# A minibinder along a helix and strand edge of a Campylobacter acetyltransferase

The surface covered by this binder had two adjoining parts: a helix with a largely hydrophobic face, and a β-strand whose backbone edge was available for pairing. Both belonged to UDP-4-amino-4,6-dideoxy-beta-L-AltNAc O-acetyltransferase from Campylobacter.

Target sequence: MIRLINFTELTKEQKMMVFDWRNDERVAKFMRSKNITLKEHLKFIDSLKSASDRLYFLVEENGEFIGVIDFINISDEECEFGLYANPNLKNQGAKLMQIIINYAFSELKVFRLNSCAYNFNEKAIALYEKLTLKFMTKMSYLRL

Starting binder, 92 residues: MSRRELRRRLRRVLRRIARRYRRALRAYRRANPNSRRWLRVTFINPDGTPGPVYRVRELRDDDGIELRAETPDELPDLDGKPFAVIVTIEQE

Co-folded model of the target and the binder:
């Protein structure tokens, strides 16, 4: 059973758990800002209460918190998405992606679902080819 | 790298992108059997301008892809830096 918990409804313990995930090196290495302060994290969560174009969810599966998914720049026609998995779990990315796609098209009812990432490939094609699977993960984690 | 080698590498990249979405898109299509979804992959040039665009979908029952270039004869600069890739899931 999948449950989506809006960031605006997180408990104090859940806010701290997500903060720890976000600053975990395994997650943070893909983020634009590598480390965030607790003050910044809590201010960000509070900002979502008045935002009509952004949604952030903590994802629970069968009583286990498996990751975070988000939608930004939401309009009637399209949105962008992001995600990061609970770093203490393995192989949650595909499941989180499935949840994102279903929510975007069934709940938000958009026609287009976008992702975006910057790839600073200084080692050219060889690195790009070796990291193709991680490239998609990198794209998903380049928010915030 | 030659243009032929670049095109070969591009096809591998696009196939891996399509495979990343395969499980999720197949699950979505089982629940929505009339839905037709393409991946549109937009390469962003190092200077931030829009670059080559491709539409991609997996062929049924194998690892093949259907690939259509929306900007024919234009190839992405896979050696350039920085660049971005935008992947859009959209209705056909």
């Amino acid at each position: 059973m999948i449950r989506l918990i809006n960031f605006t409804e997180l408990t104090k313990e859940q806010k701290m758990m997500v903060f720890d995930w976000r600053n975990d090196e395994r997650v943070a290495k893909f983020m634009r800002s590598k480390n965030i302060t607790l003050k910044e994290h809590l201010k960000f969560i509070d900002s979502l209460k008045s935002a009509s174009d952004r949604l952030y969810f903590l994802v629970e599966e069968n009583g286990e918190f498996i990751g975070v998914i988000d939608f930004i720049n939401i309009s009637d026609e399209e949105c962008e998405f992001g995600l990061y998995a609970n770093p203490n779990l393995k192989n949650q990315g595909a499941k989180l992606m499935q949840i994102i796609i279903n929510y975007a098209f069934s709940e938000l009812k958009v026609f287009r679902l976008n992702s975006c990432a910057y790839n600073f490939n200084e080692k050219a094609i060889a690195l790009y080819e070796k990291l193709t699977l991680k490239f998609m993960t990198k794209m998903s984690y380049l928010r915030l | 790298m030659s243009r032929r080698e670049l095109r070969r590498r591009l096809r591998r990249v696009l196939r891996r992108i399509a495979r990343r979405y395969r499980r999720a898109l197949r699950a979505y299509r089982r629940a929505n059997p009339n839905s037709r979804r393409w991946l549109r992959v937009t390469f962003i040039n190092p200077d931030g301008t829009p670059g080559p665009v491709y539409r991609v979908r997996e062929l049924r029952d194998d690892d093949g892809i259907e690939l259509r270039a929306e900007t024919p004869d234009e190839l992405p600069d896979l050696d350039g830096k920085p660049f971005a890739v935008i992947v859009t899931i959209e209705q056909e």

Nothing here was measured experimentally; all structures and binding effects were computational predictions.

At the start, the binder's first helix laid Tyr21, Ala24, Leu25, Ala27 and Tyr28 across the target's Met97, Gln98, Ile101 and Phe105. Its fourth strand, from Phe83 to Gln91, paired with the target's strand. Each step made one mutation in the working design, meaning the best variant up to that point.

## The first strand and the helix face

Step 1 changed arginine 40 to tyrosine, and the predicted verdict was a loss. In the binder's first strand, Arg40 had sat close to the target's Arg112, so removing one positive charge might have relieved a repulsion. Yet the variant could not be placed reliably on the target, leaving no contacts to explain the result. Arginine stayed.

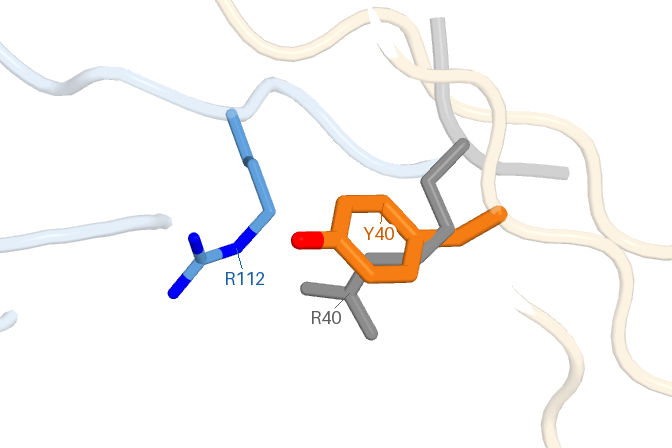
Arginine 40 to tyrosine near target Arg112, with the old side chain gray, the new one orange and the target blue. In every panel, a dashed line is a polar contact in that particular model; a bond that most other predictions lack is treated as absent in the text.

In step 2, alanine 27 to threonine was a setback for predicted binding. Ala27, on the binder's helix, had rested against the target's Gln98, whereas the threonine variant had no dependable binding mode. Threonine branches at its β-carbon and sits less comfortably in helices, which may have been the cost. Alanine was retained.

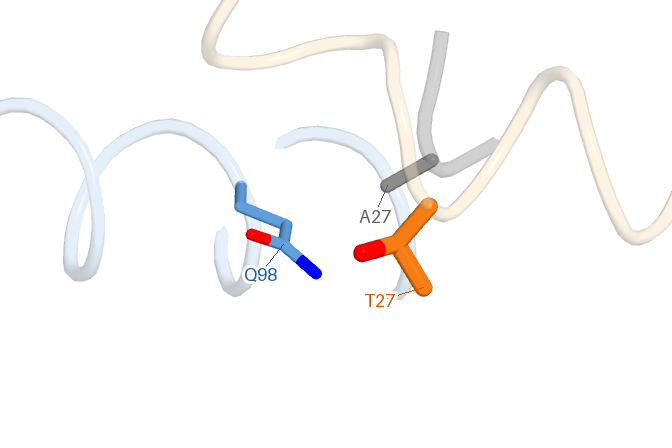
Alanine 27 to threonine beside target Gln98, with the variant laid onto the earlier pose.

When step 3 changed alanine 24 to proline, predicted binding improved greatly. This helix position kept its contacts with the target's Met97 and Gln98 and now reached Ile101 as well. The whole binder shifted: its Arg9 and Arg16 formed salt bridges with target Glu122 and Glu129, and its Arg40 no longer crowded target Arg112. On the pairing strand, binder Val85 switched backbone partners from Ala117 to Tyr118, while binder Ala84 eased off that tyrosine.

Proline usually disturbs a helix, but here its compact ring, perhaps with a local bend, seemed to allow better seating. Pro24 entered the working design.

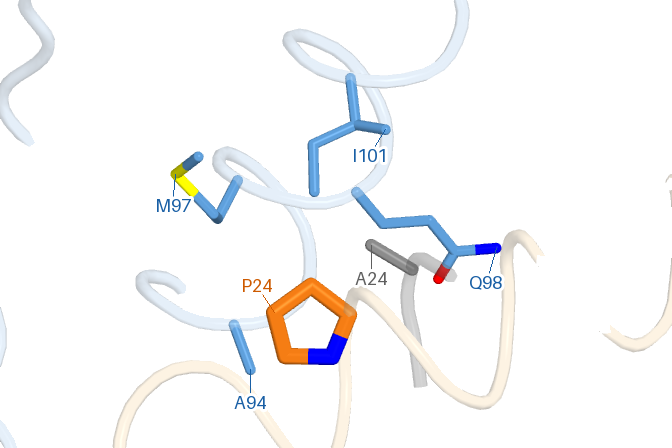
Alanine 24 to proline among target Ala94, Met97, Gln98 and Ile101.

Step 4 took proline 24 to leucine, and all told the variant was expected to bind far more weakly. Where proline had nestled against the target's Met97, Gln98 and Ile101, leucine gave no trustworthy arrangement of the complex. Hydrophobicity alone was apparently insufficient, and proline's shape probably mattered. Proline remained.

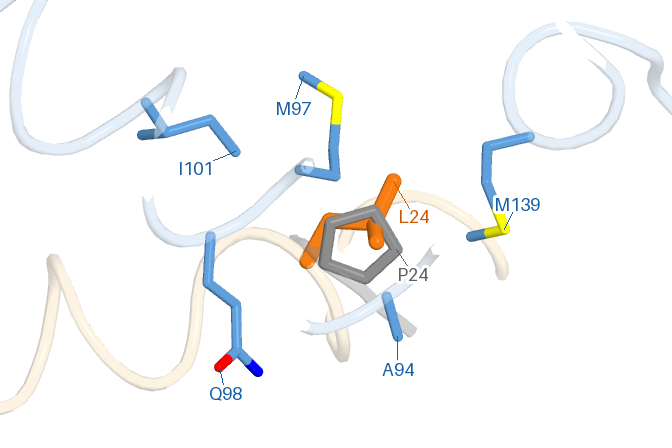
Proline 24 to leucine, with target Ala94, Met97, Gln98, Ile101 and Met139.

## The paired strand and its entry loop

In step 5, valine 87 to leucine left a much weaker binder in the prediction. Midway along the pairing strand, leucine preserved the main-chain pairing with the target's Ser115 but lost a further backbone hydrogen bond to that residue. Binder Arg40 also came near target Arg112 again. The β-branching of valine suits a strand and may have held this stretch in shape, so the return to valine made chemical sense.

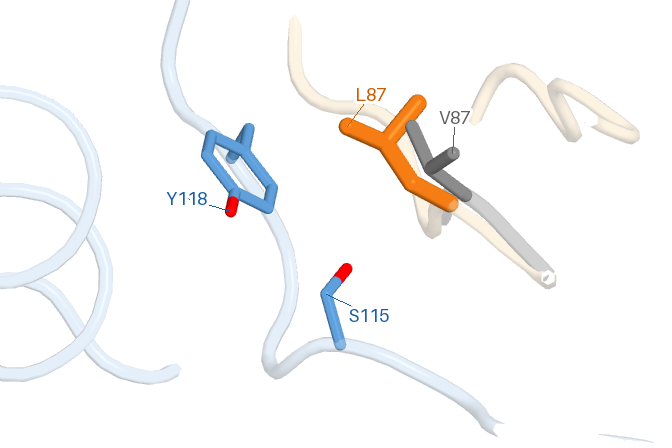
Valine 87 to leucine beside target Ser115 and Tyr118.

Step 6 changed alanine 84 to serine, and the computed verdict was a gain. Both residues, near the beginning of the binder's pairing strand, only grazed the target's Ala117, Tyr118 and Asn119. The binder shifted again and lost the salt bridges made by its Arg9 and Arg16, suggesting that these were dispensable. A small hydroxyl could suit this partly polar spot, although the contacts at this step did not explain the gain. Ser84 was carried forward.

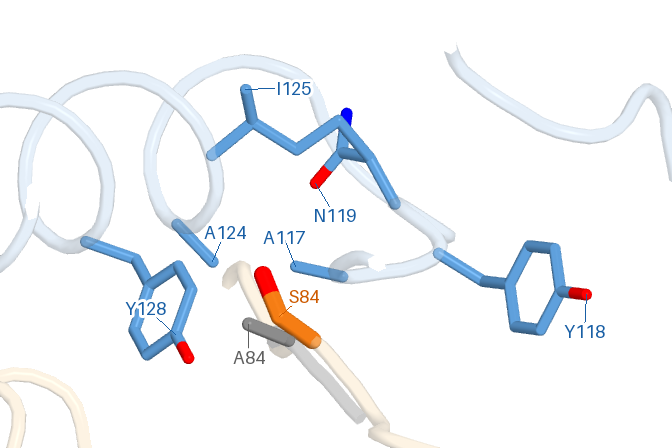
Alanine 84 to serine near target Ala117, Tyr118 and Asn119, with the old binder laid onto the new pose.

In step 7, proline 82 to glycine was an improvement in modelled binding over the working design. In the loop entering the binder's strand, proline had leaned on the target's Asn121; glycine merely brushed Phe120 and Asn121. Since direct contact diminished, the benefit may have come from backbone freedom that let the strand settle. Gly82 joined Pro24 and Ser84.

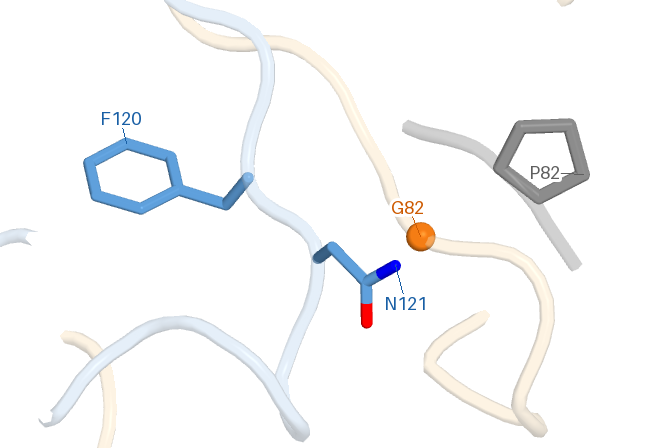
Proline 82 to glycine near target Phe120 and Asn121, with the old binder laid onto the new pose.

## Where the helix and strand contacts meet

Once step 8 changed tyrosine 21 to alanine, predicted binding weakened sharply. From the binder's helix, Tyr21 had bridged both parts of the site, lying against the target's Met97 and hydrogen bonding to its Tyr118. Alanine made no lasting contact. Binder Val87 also lost target Tyr118, and binder Arg37 lost target Phe105. New contacts from binder Gln91 to target Phe105 and Phe111 evidently did not compensate, and tyrosine was kept.

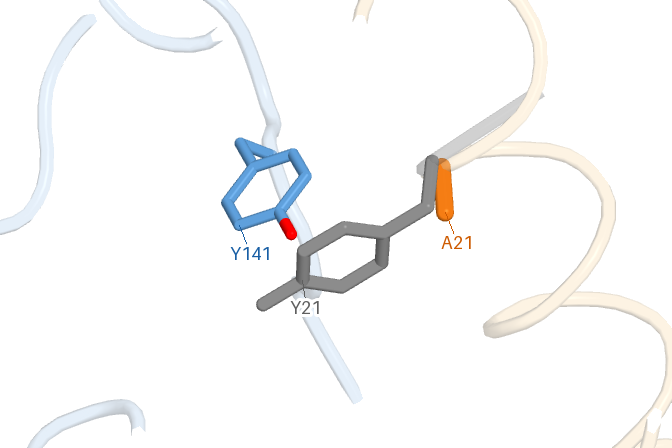
Tyrosine 21 to alanine with target Tyr141, the old binder laid onto the new pose.

Step 9 took alanine 27 to leucine, and on balance the variant was predicted to bind about as well as before. Leucine met the target's Gln98 just as alanine had. Along the binder's helix, Pro24 gained contact with target Ala94 while Tyr28 lost target Phe105, possibly an even trade. There was apparently room for a longer, helix-friendly side chain, but the working design kept alanine.

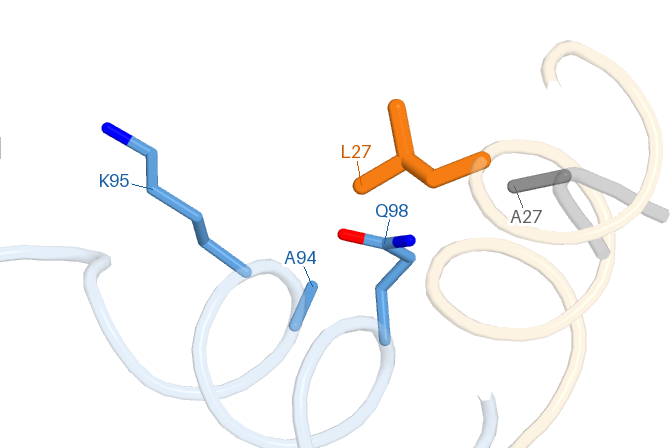
Alanine 27 to leucine beside target Ala94, Lys95 and Gln98.

In step 10, valine 87 to lysine made the design a far weaker predicted binder. Lysine maintained the hydrogen bonds to the target's Ser115 and lay against that residue, but gave up valine's contact with target Tyr118. That ring also lost its hydrogen bond to binder Tyr21 and its packing with binder Val85. Like leucine, lysine is longer than valine and lacks β-branching, and it probably fitted this cluster poorly. The mutation was dropped.

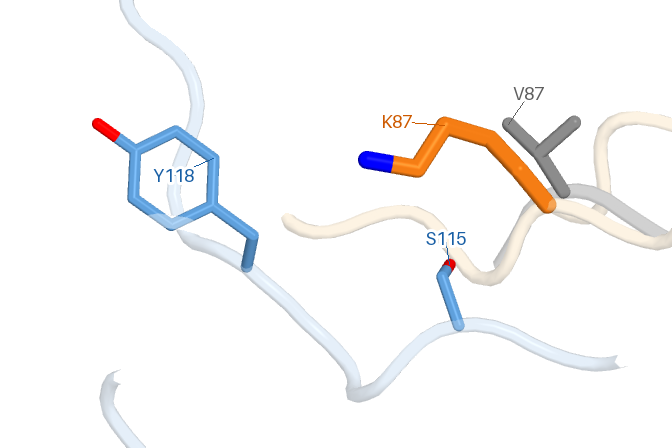
Valine 87 to lysine beside target Ser115 and Tyr118.

## A loop at the rim

Step 11 changed leucine 78 to threonine, and the prediction came out as a loss. This binder loop residue had made no persistent contact with the target, and threonine only skimmed the target's Glu122. The interface offered little explanation, though leucine may have supported the binder's own fold. Leu78 stayed.

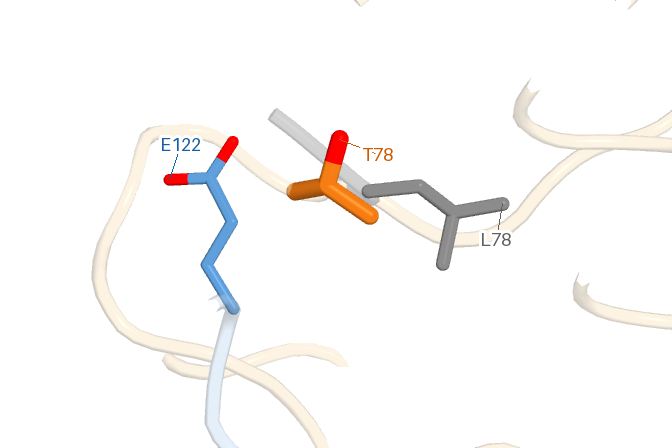
Leucine 78 to threonine near target Glu122.

## Around the target's Tyr118

In step 12, tyrosine 21 to phenylalanine was a move backward in computed binding. The ring still lay against the target's Met97, but without the hydroxyl there was no hydrogen bond to target Tyr118. The loss was milder than with alanine, suggesting that ring and hydroxyl each contributed. The working design retained tyrosine.

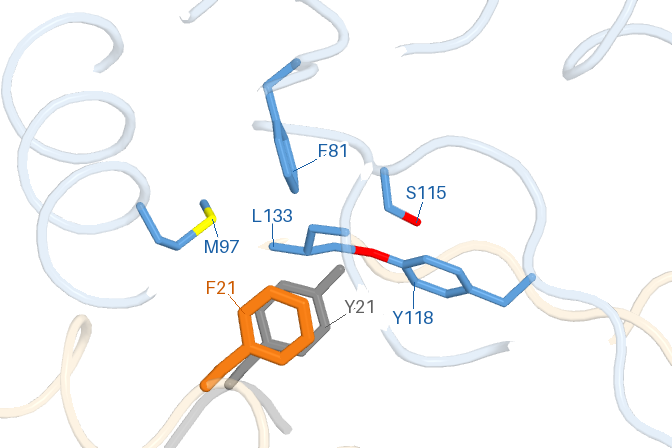
Tyrosine 21 to phenylalanine among target Phe81, Met97, Ser115, Tyr118 and Leu133.

With arginine 20 changed to tryptophan in step 13, predicted binding stayed about the same. Arg20, on the binder's helix, had lacked a steady partner, whereas tryptophan reached the target's aromatic patch of Tyr118, Phe120, Tyr128 and Phe135. Binder Gln91 gained a backbone hydrogen bond to target Phe111, and binder Arg23 lost touch with target Ala94. The contacts did not reveal why so much added packing brought no benefit. Tryptophan was not carried forward.

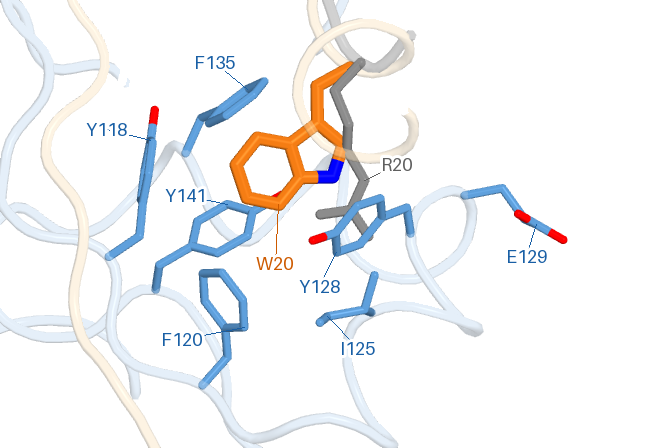
Arginine 20 to tryptophan, with target residues including Tyr118, Phe120, Tyr128 and Phe135.

Step 14 took valine 87 to proline, and overall the variant was expected to bind much more weakly. The model still showed hydrogen bonds to the target's Ser115 and contact with its Tyr118, with added packing on Ser115. Binder Thr88 gained packing against target Asn114, while binder Arg37 left target Phe105. These modest changes hardly accounted for the loss, but proline has no amide hydrogen and a restricted backbone, so it plausibly strained the strand. Valine was kept.

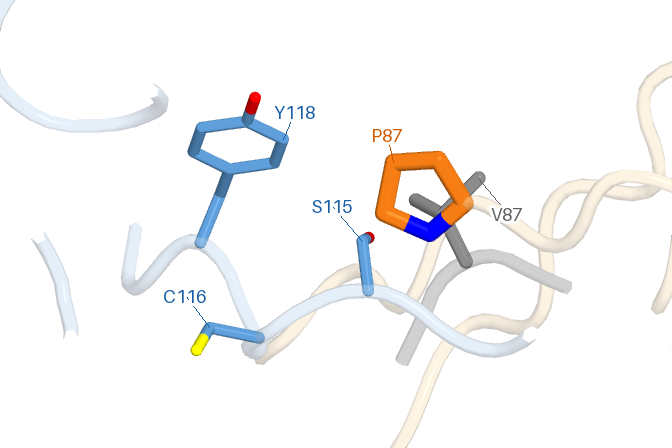
Valine 87 to proline beside target Ser115, Cys116 and Tyr118.

## Along the target helix, from Gln98 to Phe105

In step 15, alanine 27 to tyrosine left the design a much poorer binder by prediction. Alanine's contact with the target's Gln98 vanished, and tyrosine found no stable substitute. The binder shifted, separating its Arg23 from target Ala94 and breaking the links from its Tyr21 and Val87 to target Tyr118, although its Gln91 picked up target Phe105 and Phe111. A bulky, rigid ring was perhaps harder to accommodate than leucine had been. Ala27 remained.

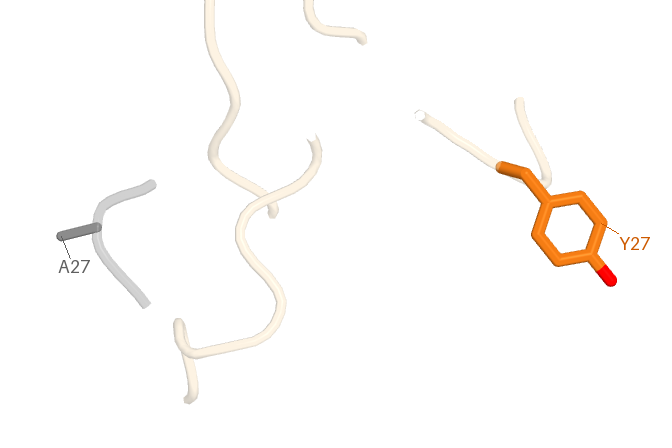
Alanine 27 to tyrosine, with the old binder laid onto the new pose and no target residue close enough to draw.

Step 16 changed glutamine 91 to phenylalanine, and the modelled verdict was a loss. At the tip of the binder's pairing strand, glutamine had only lightly touched the target's Phe111, while phenylalanine settled against its Phe105. Binder Arg16 also gained contact with target Glu129, and binder Arg20 and Tyr21 with target Phe135. These additions did not explain the decline, and glutamine stayed.

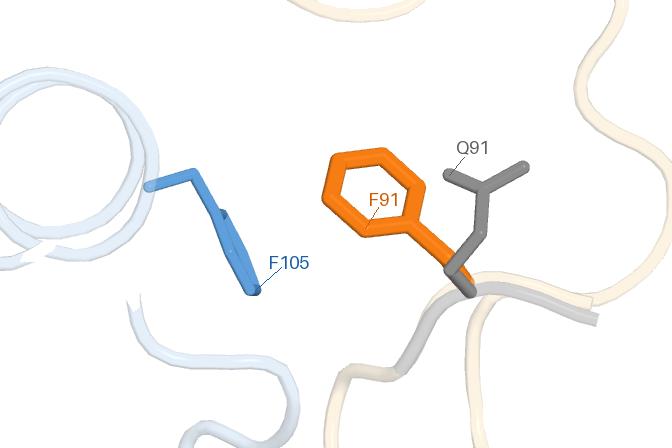
Glutamine 91 to phenylalanine beside target Phe105.

## The interface as a whole

The best design in the series was the one reached at step 7, combining alanine 24 to proline, alanine 84 to serine and proline 82 to glycine. It ranked far above the start in predicted binding, and its interface was modelled with confidence.

Final binder sequence: MSRRELRRRLRRVLRRIARRYRRPLRAYRRANPNSRRWLRVTFINPDGTPGPVYRVRELRDDDGIELRAETPDELPDLDGKGFSVIVTIEQE

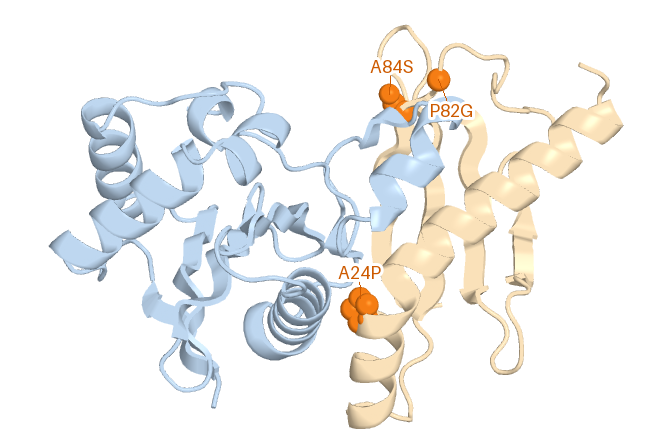
The final complex, with the target pale blue, the binder pale orange and side chains that differ from the start as orange spheres.

The predictions favored a binder that held the target's strand and helix together. Along the strand, binder Phe83, Val85, Val87 and Ile89 paired through their backbones with target Phe120, Tyr118, Ser115 and Leu113, respectively. Position 87 preferred compact, β-branched valine by a wide margin over leucine, lysine or proline. The strand's entrance did best with flexible glycine at 82 and small, polar serine at 84, which hydrogen bonded to target Asn119 in the final model.

On the binder's helix, the predictions favored proline at 24 against target Met97, Gln98 and Ile101, and tyrosine at 21 with both ring and hydroxyl intact. Binder Leu25 and Tyr28 supplied further packing around target Ile101, though neither was varied. Position 27 accepted alanine or leucine, while threonine and tyrosine there, like leucine at 24, were substitutions to avoid. Toward the margins, the binder's Arg40, Leu78 and Gln91 each outperformed the one alternative tried, and extra aromatic contact at 20 or 91 brought no predicted gain.